Substitutions in a minibinder against a Prolixibacter HMA domain-containing protein

The target is an HMA domain-containing protein from Prolixibacter.

Target sequence: MTFTVKYKTNINCNGCIAAVTPSLNGSDAIEKWEVDINNPEKILTVELKDNNPELVKELVQKAGYRIEEL

Starting binder sequence: GPSRRKAKKMVREILKLVNKLKKGDKKTIRKILRRVEKLARDHPEIPPILIANFKVIVIILLEDDDISEEEFKDYKSPLRRQRRVLLRELDD

All structures and outcomes here are predictions from a structural model, and none has been checked by experiment.

Trial 1 makes V56T in the binder's third helix, and the modelled interface improves. The valine rests against target P22, whereas the threonine rests against target A18, and nearby binder N53 gains a hydrogen bond to the backbone of target A19. Threonine keeps valine's branched shape but trades a methyl for a hydroxyl, which may let the two helices settle together more favorably. This variant becomes the incumbent.

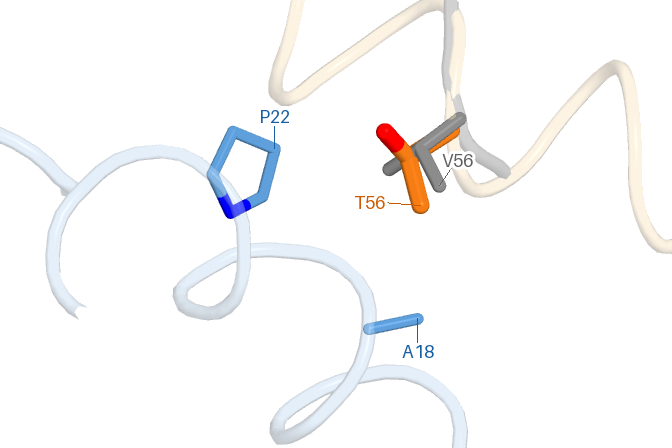
Binder V56T beside target A18 and P22, with the old side chain gray, the new one orange and target residues blue. In every panel, a dashed line is a polar contact in that particular model; the description keeps to bonds found in a majority of the models.

Trial 2 combines P78V and R81A in the binder's fourth helix and is expected to reduce affinity. The proline covers target C13, G15 and C16, but the binder shifts and the valine lands on target G64 and Y65. The alanine touches target G64, without the arginine's hydrogen bond to that backbone or its contact with target Y65. Binder N53 also moves from target A19 to K62 and A63. Losing the arginine may free the binder to slide, though the substitutions are not tested separately here. Neither is kept.

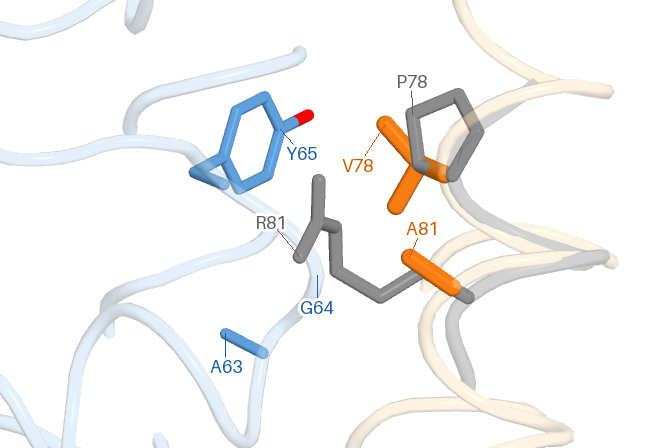
Binder P78V and R81A near target A63, G64 and Y65, with the old binder laid onto the new pose.

Trial 3, I49S in the third helix, gives a design that is less likely to bind, by the model. The isoleucine lies against target P22 and S23, which the serine hardly reaches. A small polar side chain probably leaves the proline ring poorly covered. Binder V85 picks up target A63 and binder E89 forms a salt bridge with target K62, but these do not compensate, and the incumbent stays.

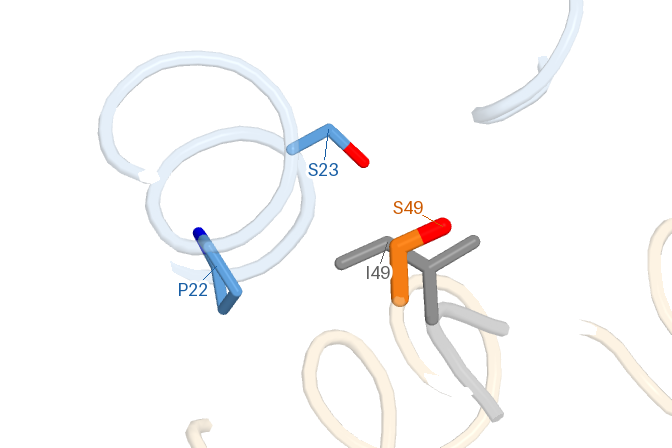
Binder I49S beside target P22 and S23.

Trial 4 tries I49V at the same site and is expected to enhance affinity. Valine preserves the contacts with target P22 and S23, suggesting that a compact hydrophobic group is enough here. The salt bridge from binder E89 to target K62 appears too, but since it also accompanies serine, it is unlikely to explain the gain alone. I49V is carried forward.

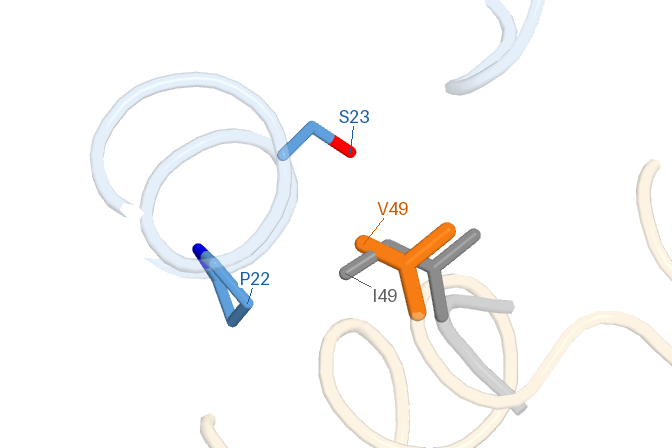
Binder I49V beside target P22 and S23.

Trial 5 pairs R81Y with R88Q in the fourth helix, and the modelled interface deteriorates sharply. The tyrosine retains the hydrogen bond to the target G64 backbone and lies against target G64 and Y65. The glutamine has no lasting contact, giving up the arginine's bond to the target K62 backbone, and binder T56 loses a contact with target P22. Arginine's reach and positive charge may suit the exposed carbonyls where this target helix ends, but either replacement could be responsible. Both are dropped.

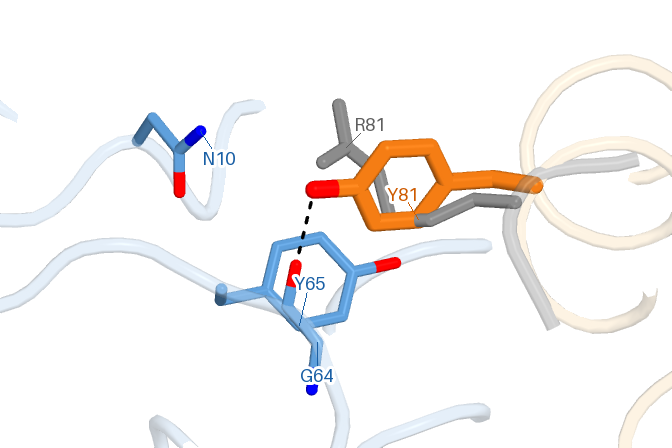
Binder R81Y with target N10, G64 and Y65.

Trial 6 introduces I57M and R88M, leaving the design far less likely to bind, by the model. In the incumbent, binder I57 sits on target A19 and binder R88 bonds to the target K62 backbone. The variant cannot be placed reliably, so there are no new contacts to interpret. Methionine's side chain cannot donate the arginine's hydrogen bond, and it may fit poorly against the target alanine. The incumbent stands.

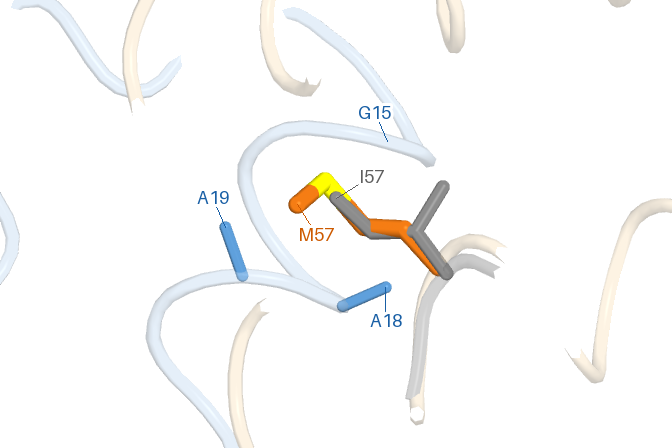
Binder I57M with target G15, A18 and A19.

Trial 7, P78V together with E89V, is expected to reduce affinity. Binder V78 stays on target G15 and C16 but lacks the proline's contact with target C13, while binder V89 cannot form the salt bridge to target K62. Neighboring binder R88 loses its bond to that lysine's backbone, and binder T56 and Y75 come away from target P22 and N14, respectively. A looser hold around the lysine is a plausible cause, although the pairing leaves this open. The variant is set aside.

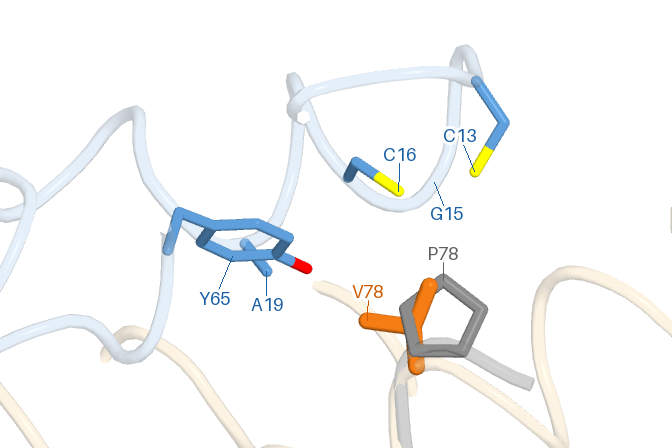
Binder P78V among target C13, G15, C16, A19 and Y65.

Trial 8 makes P78R alone, and predicted affinity falls steeply. The proline fits against target C13, G15 and C16, at the start of a helix, whereas with arginine the model finds no dependable arrangement of the complex. The chains approach closely at this glycine, probably leaving too little room for a long, charged side chain. The incumbent is unchanged.

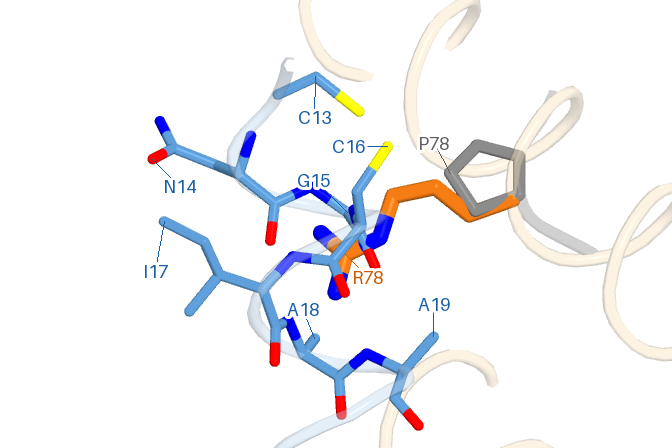
Binder P78R laid onto the earlier design's pose, beside target residues C13 through A19.

Trial 9 shortens a third-helix side chain with I57V, and the modelled interface improves. The isoleucine contacts target A19, while the valine reaches both A18 and A19. Alanines make a shallow surface, and the smaller hydrophobic group may sit on it more evenly. Binder P78 loses touch with target C13, so that contact appears dispensable. I57V joins the incumbent.

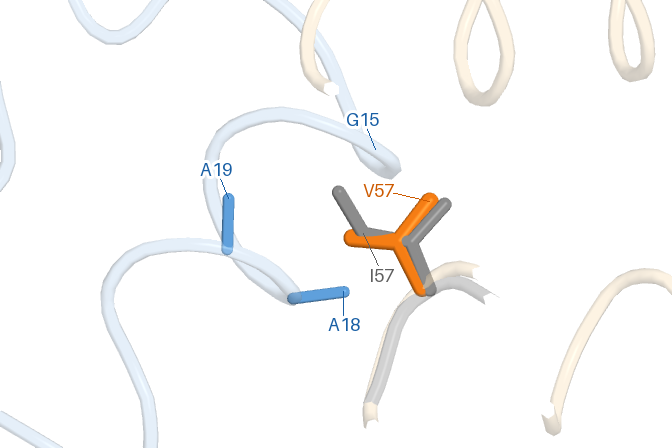
Binder I57V facing target G15, A18 and A19.

Trial 10 combines V49T and P78N and is expected to reduce affinity greatly. The threonine does not maintain the valine's contacts with target P22 and S23. The binder is displaced, and its residue 78 leaves target G15 and C16 to hydrogen bond with the backbone of target A63 and G64. Binder N53 loses target A19 and P22, and binder R81 ends up near the like charge of target R66. Polar groups seem poor replacements at these nonpolar contacts, though their separate costs are unknown. Neither is retained.

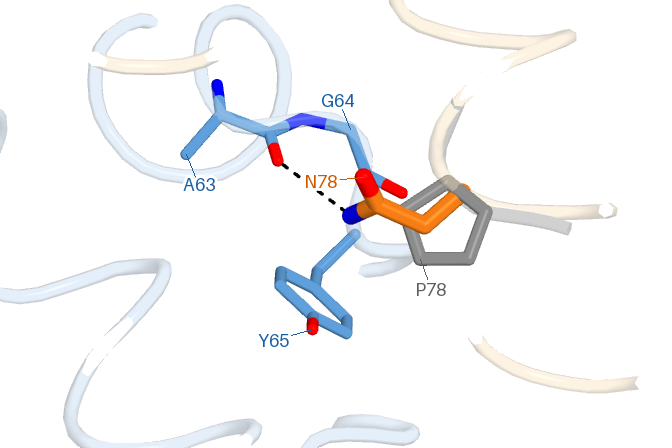
Binder P78N near target A63, G64 and Y65, with the old binder superimposed on the new pose.

Trial 11 makes V49I and R81Y, and the modelled interface deteriorates markedly. Both positions keep their partners: target P22 and S23 for the isoleucine, and target G64 and Y65 for the tyrosine. The visible loss is at binder N53, which no longer bonds to the backbone of target A19 and S23. Extra bulk at either site could hold the helices slightly out of place. Both substitutions are discarded.

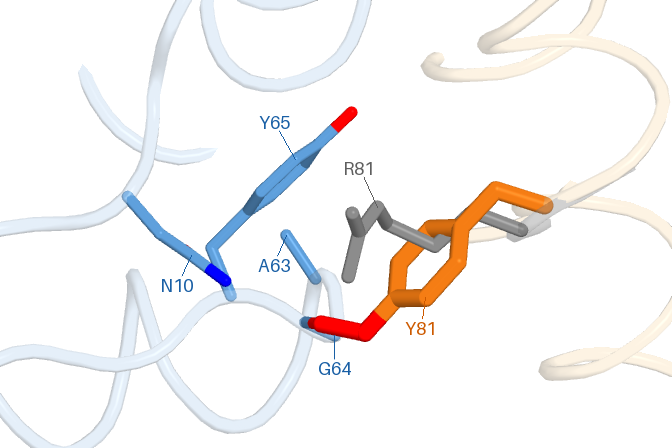
Binder R81Y with target N10, A63, G64 and Y65.

Trial 12 brings L87I in the fourth helix and D92Q at the binder's C-terminus, and the design is more likely to bind, by the model. Neither position has a persistent target contact before or after. Binder R88, however, gains a hydrogen bond to the target Q61 backbone. An indirect adjustment of the helix end is possible, but it cannot be assigned to either substitution. Both are carried forward.

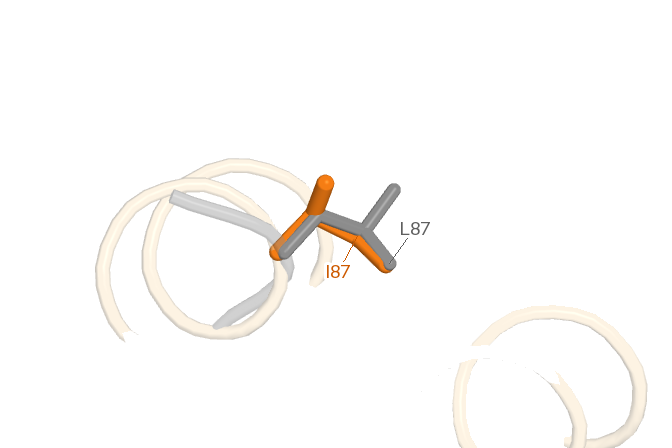
Binder L87I, with no target residue close enough to be drawn.

Trial 13 pairs I60T in the third helix with P78V and is expected to enhance affinity. Binder residue 60 only grazes target A18 in either form, and the valine takes over the proline's contacts with target G15 and C16. Binder Y75 loses target N14. These contacts do not explain the gain. Since P78V also appears in the unfavorable trials 2 and 7, the result may depend on its partner substitution or on the changes accumulated since. The pair enters the incumbent.

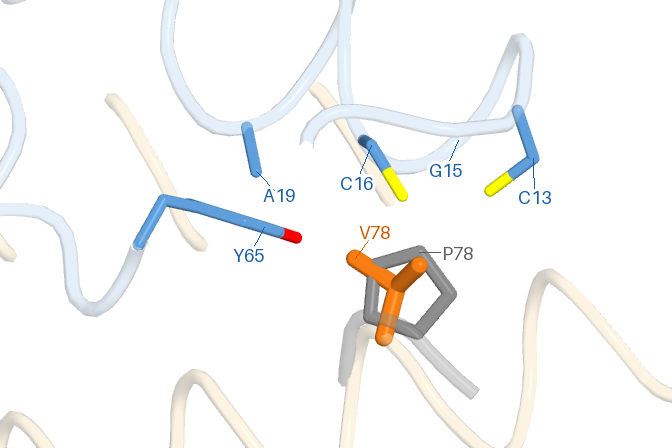
Binder P78V with target C13, G15, C16, A19 and Y65.

Trial 14, E69A in the fourth helix, leaves predicted affinity about the same. Neither the glutamate nor the alanine engages the target steadily, which fits the lack of effect. The incumbent keeps its glutamate.

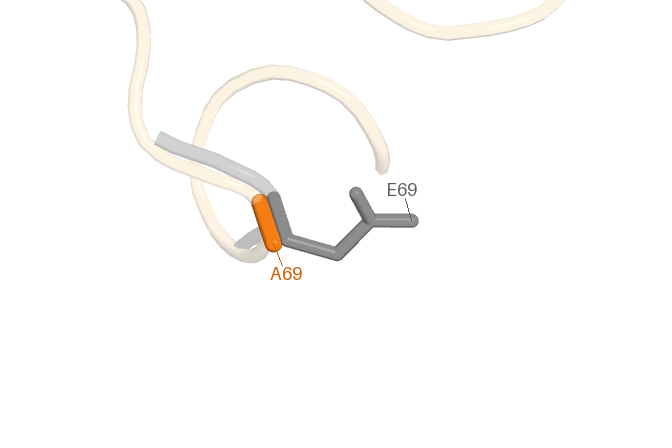
Binder E69A, with no target residue near enough to show.

Trial 15 places V85Y in the fourth helix, and the modelled interface deteriorates severely. The valine only brushes target K62, A63 and G64, whereas the tyrosine presses on target Q61 and K62 and the binder changes position. Binder N53 leaves target A19 and P22 for A63, while binder T56 meets target A19 and binder V78 meets target G64. The large ring seems to gain its local contacts at the expense of the fit elsewhere. It is not adopted.

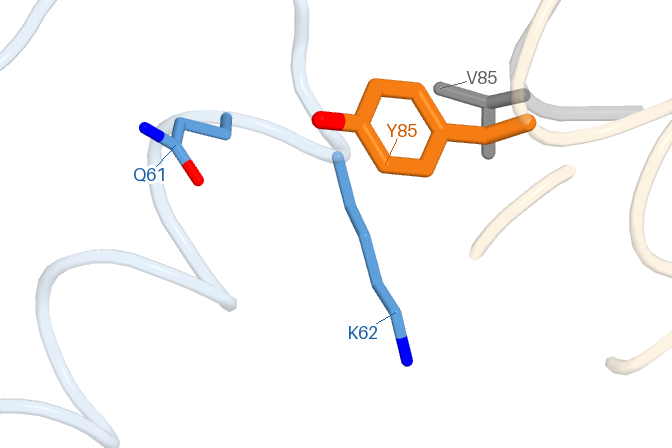
Binder V85Y beside target Q61 and K62, with the old binder laid onto the new pose.

Trial 16 makes R81L, which is expected to reduce affinity. Leucine still lies against target Y65 but cannot supply the arginine's hydrogen bond to the target G64 backbone, so nonpolar contact alone appears insufficient. Tyrosine keeps that bond in two unfavorable paired trials, so arginine's charge or flexibility may matter as well. The arginine stays.

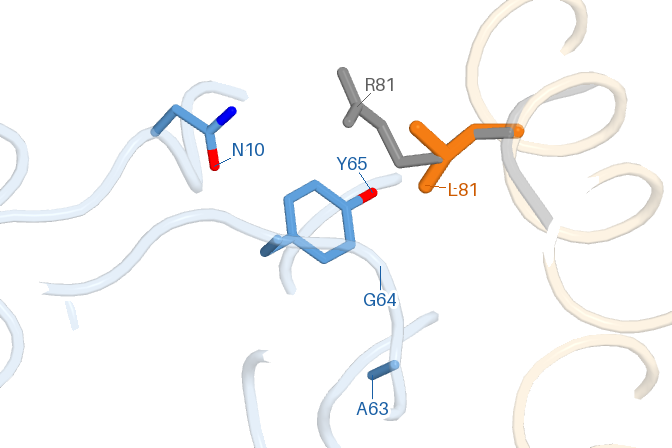
Binder R81L with target N10, A63, G64 and Y65.

The best design is the incumbent from trial 13, carrying I49V, V56T, I57V, I60T, P78V, L87I and D92Q. By the model, it is far more likely to bind than the starting design, and its interface is predicted with confidence.

Final binder sequence: GPSRRKAKKMVREILKLVNKLKKGDKKTIRKILRRVEKLARDHPEIPPVLIANFKTVVITLLEDDDISEEEFKDYKSVLRRQRRVLIRELDQ

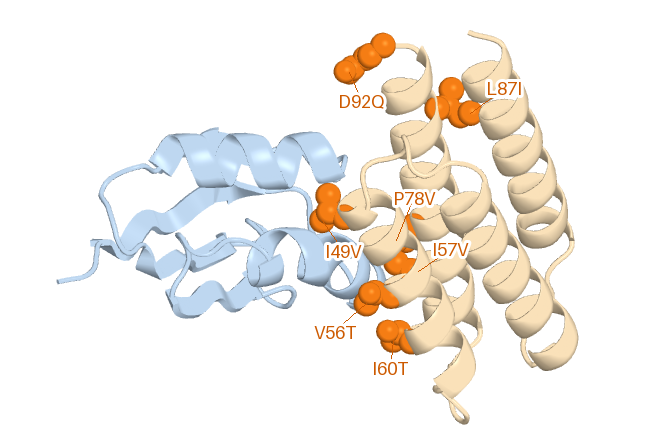
The final complex, with the target pale blue, the binder pale orange and side chains that differ from the start shown as orange spheres.

Against the target's A18, A19, P22 and S23, the predictions favor compact side chains on the binder's third helix: valine at 49 and 57 and threonine at 56, alongside the unchanged A52. Among them, binder N53 hydrogen bonds to target A19 and S23. It is never substituted, but several unfavorable variants disturb it.

On the binder's fourth helix, the predictions favor a small nonpolar residue at 78, valine or proline, over target G15 and C16. Nearby, the untested binder E71, D74 and Y75 meet target N14, C13 and G15, respectively. The target backbone from Q61 to G64 is best served in the model by long hydrogen-bond donors, here binder R81, Q82 and R88.

The predictions disfavor serine at binder position 49, arginine at 78, leucine at 81 and tyrosine at 85. Every variant that replaces binder R81 or R88 fares worse, although the evidence for R88 comes only from paired substitutions. New contacts are also disfavored when they come with a shift that draws binder N53 away from target A19.